# Varying a nanobody against DNA polymerase III subunit beta

The surface this nanobody covers pairs a hydrophobic patch of isoleucine, valine, leucine and phenylalanine with a cluster of acidic side chains. It belongs to DNA polymerase III subunit beta from the TACK group, and the sequence here may be just one domain of that protein.

Target sequence: MSENSSVLDKLQVPIEVKKALRAFLTRVGEVLGRDVEIYLFGSFARGDWLKDSDLDLIVVSTKFRGLDLGKRYALVRNLLSFRVSVEMLLYTPEEFEEARKRSIVLKDAEEYWVKLR

Starting nanobody: QVQLVESGGGLVQAGGSLRLSCAASGFTVSRYNMAWFRRAPGKEREFVAAIRSSGGLTYYTDSVKGRFTISRDHAKNTVSLQMNSLRPEDTAVYYCARAKGPDFTLSESSFEYWGQGTRVTVSA

The two are predicted to dock like this:
């Protein structure tokens, strides 16, 4: 708890975003297990966000194995009960490693993303 | 019902400029990752530029960086490609595409809807 709480507390983001992230991080472990990894990217990670910016998250979990994208979103969708618009990239660990090699989005994000869990 | 229609292609001398437009129907452009690809004569279709739904981040293939600018217009529901300092090697049919999901690669396989293309010819 302490490392993840410290990273989140240091983020320069609106308080409602910070509260939403804290609630998400608390609940996601119960749904996806303790080995879940969460990365913040996009404008909130870079610090150049605007009032209507999306919250961009990467979620990496073994619990996604065998699930299509719709089922993956169904597992975590209601954990994101907050007012900020959210876009999520949902990978198994194997998919994440492959995406880091091939995805334009991930190759760019990796230069600045913030690991929250 | 999803449809993408490109326009703005034509013949231009090297060093000149063109602006391509992609009119989208059946969806809201700003909710999707959008891209331009091109196919030169005798070659496979290659990635040119993309604009991400979230935050409007842009990505370019190296050969067009600094010369091409992708943008979108929410009111017109269009994606545009401003092409400056054109070179003969930019000669191609340019295609607008919508990504399958929130992530994408340089591969055509990341994209699911395509326009018919608009031809750009750059003369020496």
């Amino acid at each position: 708890m302490s490392e993840n709480s410290s990273v989140l507390d240091k983020l320069q983001v609106p308080i409602e975003v910070k509260k939403a992230l804290r609630a998400f991080l608390t609940r996601v472990g119960e749904v996806l297990g303790r080995d879940v990894e969460i990365y913040l990217f996009g404008s909130f990670a870079r610090g150049d966000w605007l009032k209507d910016s999306d919250l961009d998250l990467i979620v990496v979990s073994t619990k996604f194995r065998g699930l299509d994208l719709g089922k993956r979103y169904a597992l975590v969708r209601n954990l994101l009960s907050f007012r900020v618009s959210v876009e999520m990239l949902l990978y198994t660990p194997e998919e994440f490693e492959e995406a880091r090699k091939r995805s334009i989005v991930l190759k760019d994000a990796e230069e600045y993303w913030v690991k929250l869990r | 019902q999803v449809q993408l229609v490109e326009s703005g292609g034509g013949l231009v001398q090297a060093g000149g400029s063109l602006r391509l437009s992609c009119a989208a129907s059946g969806f809201t452009v700003s909710r999707y990752n959008m891209a331009w690809f091109r196919r030169a004569p005798g070659k496979e279709r290659e990635f040119v530029a993309a604009i991400r739904s979230s935050g409007g981040l842009t990505y370019y293939t190296d050969s067009v960086k600094g010369r091409f600018t992708i943008s979108r217009d929410h009111a017109k529901n269009t994606v545009s490609l401003q092409m400056n300092s054109l070179r003969p090697e930019d000669t191609a049919v340019y295609y607008c595409a919508r990504a399958k999901g929130p992530d994408f690669t340089l591969s055509e396989s990341s994209f699911e809807y395509w326009g018919q293309g608009t031809r750009v010819t750059v003369s020496a």

Every structure and binding outcome here comes from computation, and none is measured. Residues are numbered sequentially along each chain, not by an antibody scheme. Each design is built on the best one so far, called the parent.

## Leu57 to Thr and Thr105 to Ala

What is the verdict on changing the binder's Leu57 to Thr and Thr105 to Ala? The pair is predicted to be beneficial, and this design becomes the parent.

In CDR2, Leu57 rests against target Arg46, whereas Thr only grazes target Arg46 and Asp108. In CDR3, Thr105 leans on target Arg102, whereas Ala just brushes target Arg102, Ser103 and Ile104. These lighter contacts do not explain the gain, and neither mutation can be credited alone.

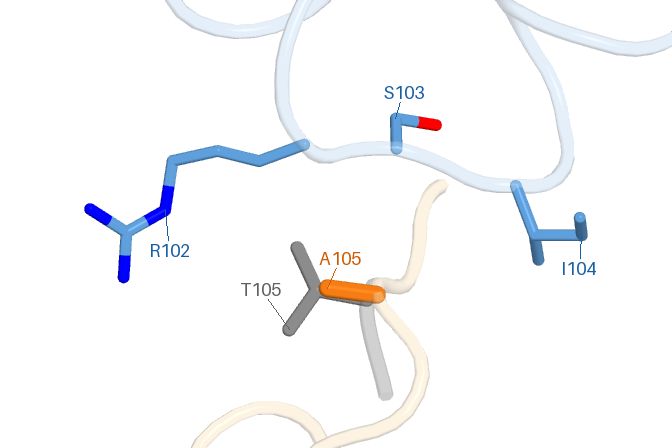
Thr105 to Ala is shown with the old side chain gray, the new one orange, and target Arg102, Ser103 and Ile104 blue. Dashes in these pictures mark polar contacts in a single prediction; the text follows the consensus of the predictions, so the two can differ.

## Tyr59 to Trp and Asp103 to Trp

How does a binder with Tyr59 to Trp and Asp103 to Trp compare with the parent? Its predicted affinity falls far short, so the parent stays.

In the parent, Tyr59 lies against target Ile104 and Asp108, while Asp103 hydrogen-bonds to target Tyr91 and Ser103. The variant has no reliable modelled placement. Tryptophan cannot accept hydrogen bonds as a carboxylate does, and its bulk could be a problem at either site.

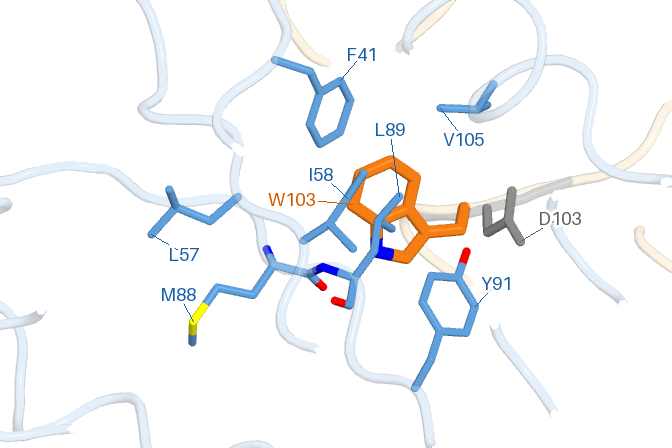
Asp103 to Trp is laid onto the parent's pose near target Phe41, Leu89, Tyr91 and Val105.

## Thr57 to Asp and Phe104 to Tyr

Is binding increased, decreased or unchanged by the binder mutations Thr57 to Asp and Phe104 to Tyr? Predicted binding is decreased, and neither is kept.

Binder Phe104 forms a backbone-to-backbone hydrogen bond with target Ile104 and nestles against that residue and target Val105. The new contacts are uncertain. Tyrosine may bring a hydroxyl into a greasy spot, or Asp57 may be repelled by target Asp108, which Thr57 skims.

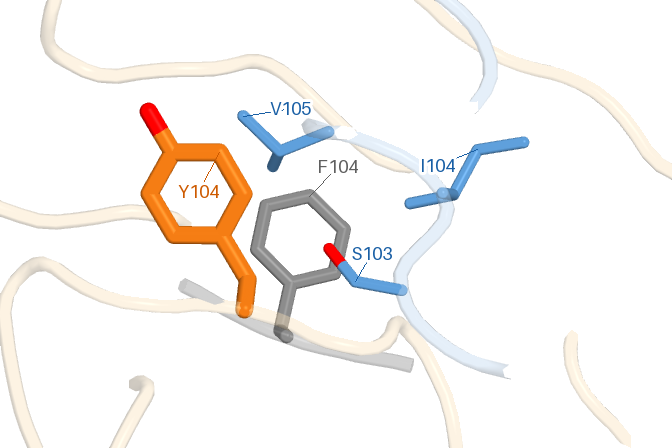
Phe104 to Tyr is overlaid on the parent's pose beside target Ser103, Ile104 and Val105.

## Asp103 to Tyr

Does changing the binder's Asp103 to Tyr strengthen binding? No, predicted binding gets much weaker, and Asp stays.

This single mutation isolates the residue that hydrogen-bonds to target Tyr91 and Ser103. No trustworthy complex emerges, but a compact carboxylate plausibly suits those hydroxyl-bearing partners in a way a long aromatic side chain cannot. That reading also fits the design with Trp here.

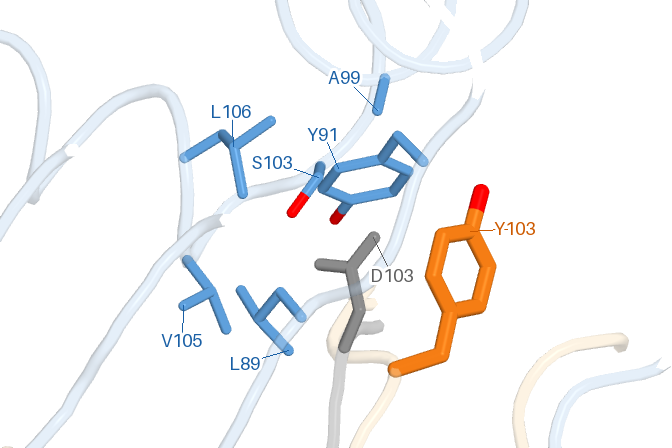
Asp103 to Tyr is placed on the parent's pose among target Leu89, Tyr91, Ser103 and Val105.

## Tyr59 to Lys and Ala105 to Ile

How should we judge Tyr59 to Lys with Ala105 to Ile in the binder? The pair is strongly detrimental in the prediction and is dropped.

The variant cannot be placed with confidence. Flexible lysine probably replaces the flat ring poorly against target Ile104 and Asp108, despite its attraction to acids. Isoleucine may also crowd the spot where alanine lightly meets target Arg102. The two effects cannot be separated.

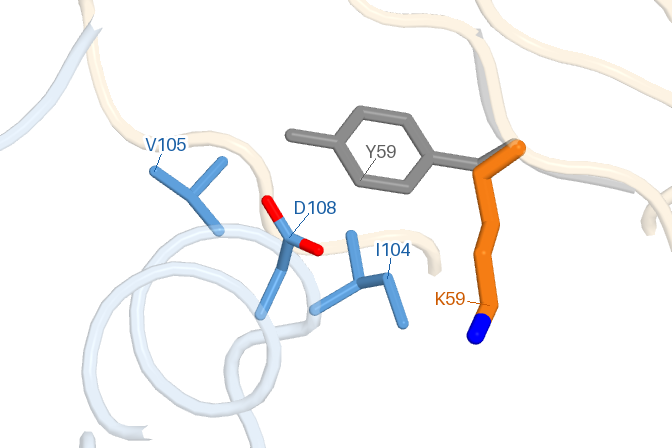
Tyr59 to Lys is superimposed on the parent's pose with target Ile104, Val105 and Asp108.

## Ser54 to Asp

Where does a binder with Ser54 to Asp stand against the parent? It falls far below in computed affinity, so Ser remains.

Ser54 in CDR2 hydrogen-bonds to target Asp56 and sits against target Asp54 and Glu87. Although the variant's arrangement is unresolved, repulsion is a likely cause, since the mutation puts a larger, negative side chain among acidic ones.

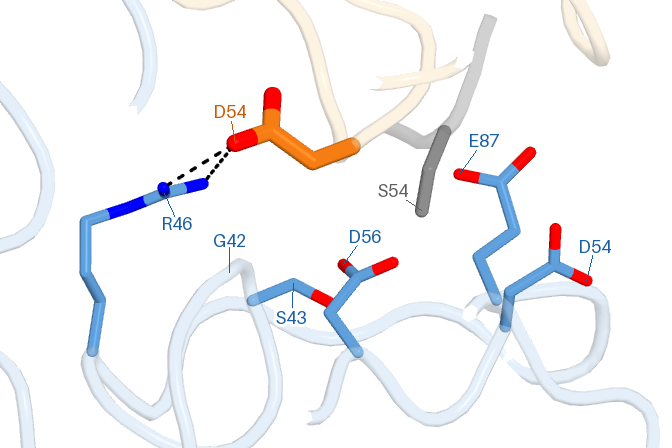
Ser54 to Asp appears with target Arg46, Asp54, Asp56 and Glu87.

## Pro102 to Met

Would you class binding as increased, decreased or unchanged after mutating the binder's Pro102 to Met? It is predicted to be greatly decreased, and the parent stands.

Pro102 in CDR3 touches Leu89 on a target strand. Methionine is also hydrophobic, yet it yields no dependable pose. Proline restricts the backbone, so its value may lie in shaping the loop as well as in its compact fit.

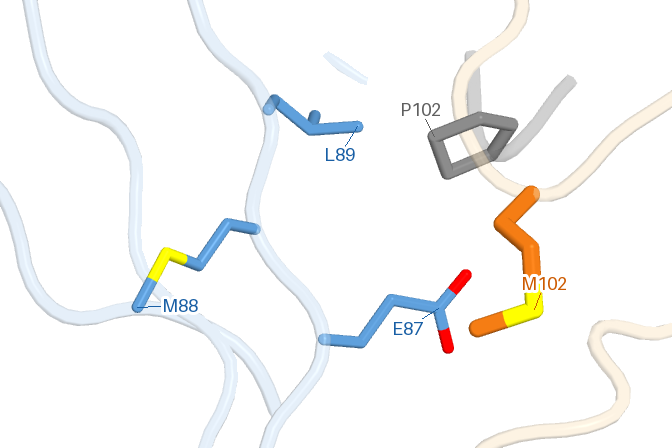
Pro102 to Met is drawn beside target Glu87, Met88 and Leu89.

## Arg52 to Lys

Does Arg52 to Lys tighten the binder's hold? No, modelled binding becomes far weaker, and Arg is retained.

Arg52 in CDR2 forms a salt bridge with target Asp56 while lying against target Phe41 and Val105. Lysine keeps the charge, but its contacts cannot be assigned reliably. Charge alone seems insufficient here: the site probably needs the reach and flat, hydrogen-bonding tip of arginine.

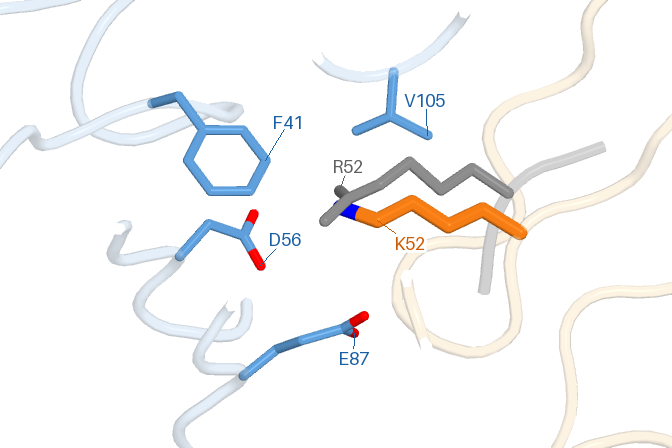
Arg52 to Lys is shown among target Phe41, Asp56, Glu87 and Val105.

## Ser54 to Arg and Phe104 to Tyr

What is the verdict on the binder mutations Ser54 to Arg and Phe104 to Tyr? They are predicted to be highly detrimental, and both are left behind.

Arginine might seem a natural partner for target Asp54, Asp56 and Glu87, but it may not fit where serine does. No convincing complex is available to check. The earlier design with Tyr104 loses less, which casts suspicion on Arg54 without isolating it.

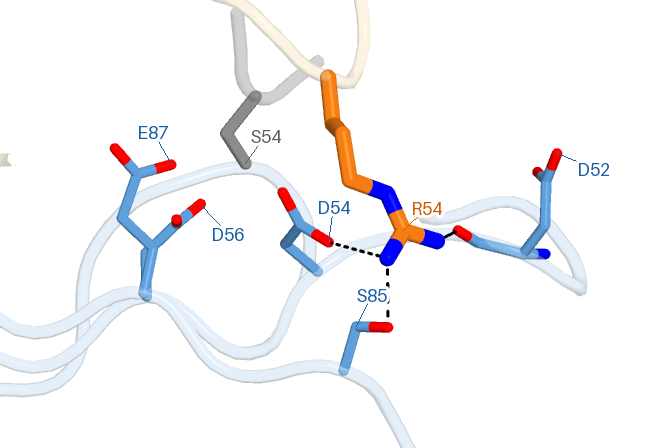
Ser54 to Arg appears near target Asp52, Asp54, Asp56 and Glu87.

## Arg52 to Trp and Ala105 to Met

How does the binder fare with Arg52 to Trp and Ala105 to Met? Its expected affinity is far below that of the parent, which carries on.

Tryptophan offers a flat face but has no charge for the salt bridge to target Asp56. Methionine adds bulk near target Arg102. With the binding geometry in doubt, losing arginine is a plausible explanation, though methionine may contribute.

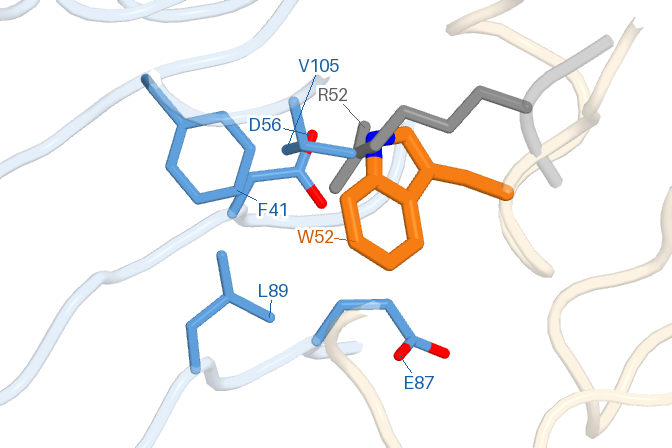
Arg52 to Trp is drawn with target Phe41, Asp56, Leu89 and Val105.

## Arg52 to Ser and Pro102 to Leu

Does binding rise, fall or hold steady when the binder takes Arg52 to Ser and Pro102 to Leu? It falls steeply in the prediction, and neither mutation goes forward.

The variant finds no clear position on the target. Serine is uncharged and probably too short to span target Asp56, Phe41 and Val105, while leucine gives up proline's rigidity beside target Leu89. Both positions have already proved sensitive to single mutations.

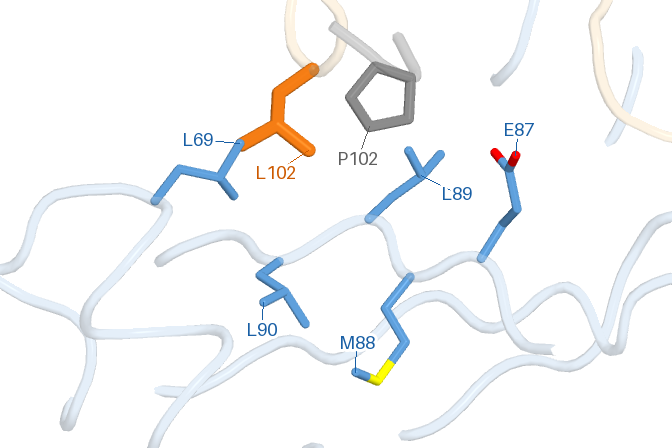
Pro102 to Leu is laid onto the parent's pose near target Leu69, Met88 and Leu89.

## Ser54 to Asn

Does changing the binder's Ser54 to Asn improve binding? No, predicted binding gets weaker, though by less than with Asp, and Ser stays.

Like serine, asparagine hydrogen-bonds to target Asp56 and contacts target Asp54 and Glu87, so the contacts do not explain the loss. A tight space that prefers a small, neutral residue would fit the results with Asn, Asp and Arg.

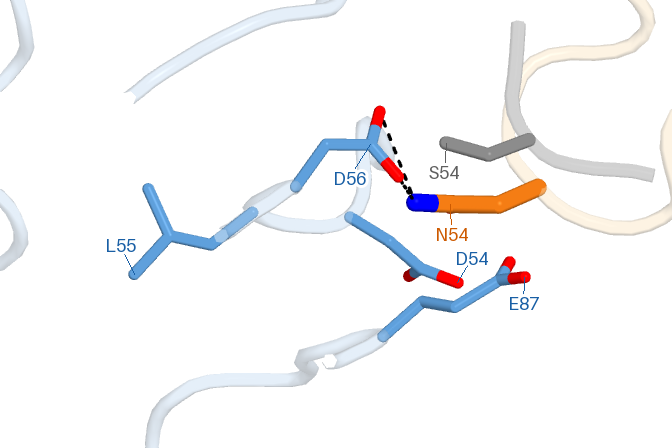
Ser54 to Asn is shown beside target Asp54, Asp56 and Glu87.

## Ser54 to Arg and Phe104 to Val

What should we make of Ser54 to Arg with Phe104 to Val in the binder? The computed effect is severely detrimental, and the parent is unchanged.

Arginine may again crowd the acidic cluster. Valine could in principle keep the backbone hydrogen bond, but it offers less surface than a phenyl ring to target Ile104 and Val105. The pose is too uncertain to confirm either idea.

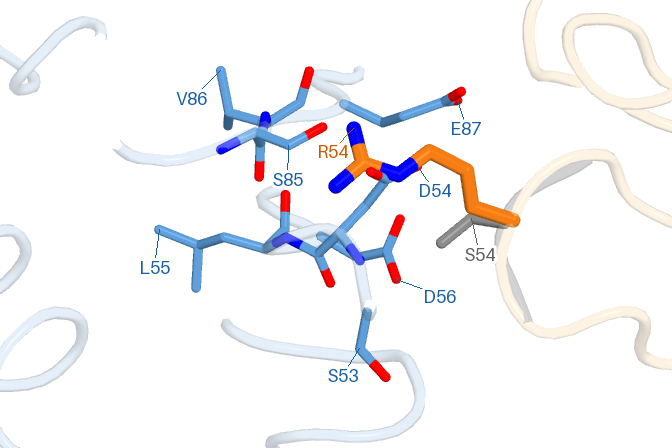
Ser54 to Arg is overlaid on the parent's pose with target Asp54, Asp56, Ser85 and Glu87.

## Ser53 to Arg and Ala105 to Ser

How does a binder with Ser53 to Arg and Ala105 to Ser compare with the parent? It comes out ahead in predicted affinity and becomes the new parent.

Ser53 in CDR2 hardly reaches target Glu87, whereas arginine forms a salt bridge with it. Binder Ser105 settles against target Arg102, which alanine only brushes. The salt bridge is an appealing explanation, because it engages the acidic cluster while leaving binder Ser54 in place, but either mutation could supply the gain.

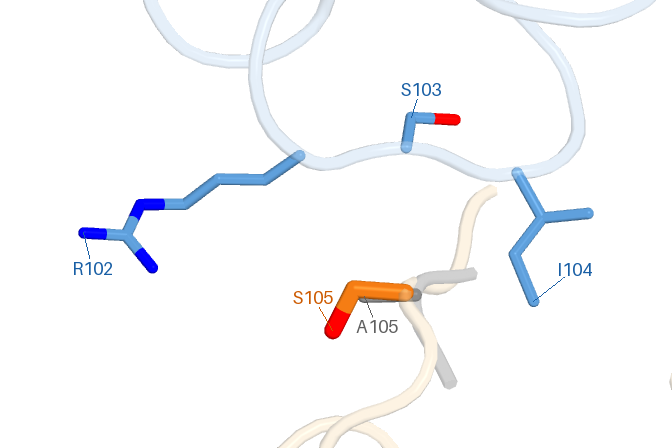
Ala105 to Ser appears with target Arg102, Ser103 and Ile104.

## Leu106 to Asp

Is binding increased, decreased or unchanged by mutating the binder's Leu106 to Asp? Predicted binding is increased, and the mutation is kept.

Both residues at this CDR3 position rest against target Ile104, so the contacts leave the gain unexplained. Aspartate might suit a partly exposed edge better than leucine, but that is conjecture.

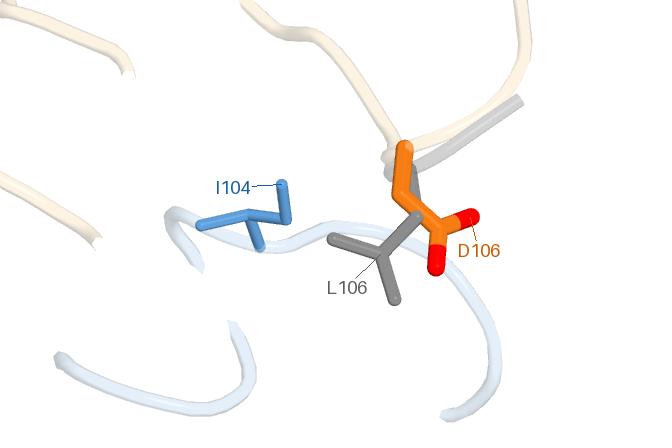
Leu106 to Asp is drawn beside target Ile104.

## Ser53 to Arg, Leu57 to Thr, Thr105 to Ser and Leu106 to Asp together

The best design overall carries these four mutations. It is predicted to bind far better than the starting nanobody, and its interface is modelled with confidence.

Final nanobody: QVQLVESGGGLVQAGGSLRLSCAASGFTVSRYNMAWFRRAPGKEREFVAAIRRSGGTTYYTDSVKGRFTISRDHAKNTVSLQMNSLRPEDTAVYYCARAKGPDFSDSESSFEYWGQGTRVTVSA

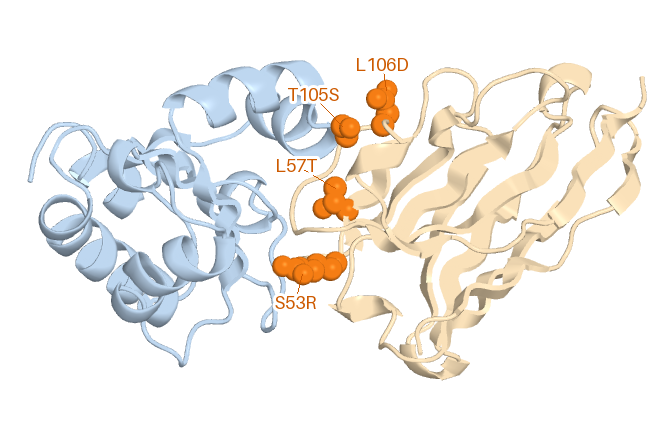
The whole final complex shows the target in pale blue and the binder in pale orange, with side chains that differ from the start as orange spheres.

## What this target wants from a binder

At the acidic cluster, the predictions favor binder Arg52, which links target Asp56 to the hydrophobic patch, and a small, neutral Ser54. Binder Arg53, reaching target Glu87, is favored in combination with Ser105.

Around target Ile104 and Val105, the favored designs keep the binder's aromatic Tyr59 and Phe104, along with framework Phe47, which is never varied. They also keep binder Pro102 against target Leu69 and Leu89, and binder Asp103 hydrogen-bonded to target Tyr91 and Ser103. Binder positions 57, 105 and 106 accept the modest polar side chains Thr, Ser and Asp, respectively.

The predictions argue against replacing binder Arg52 or Pro102, enlarging Ser54 or making it acidic, and putting an aromatic ring at binder position 103. At this surface, matching charge or hydrophobicity appears to need the right shape as well.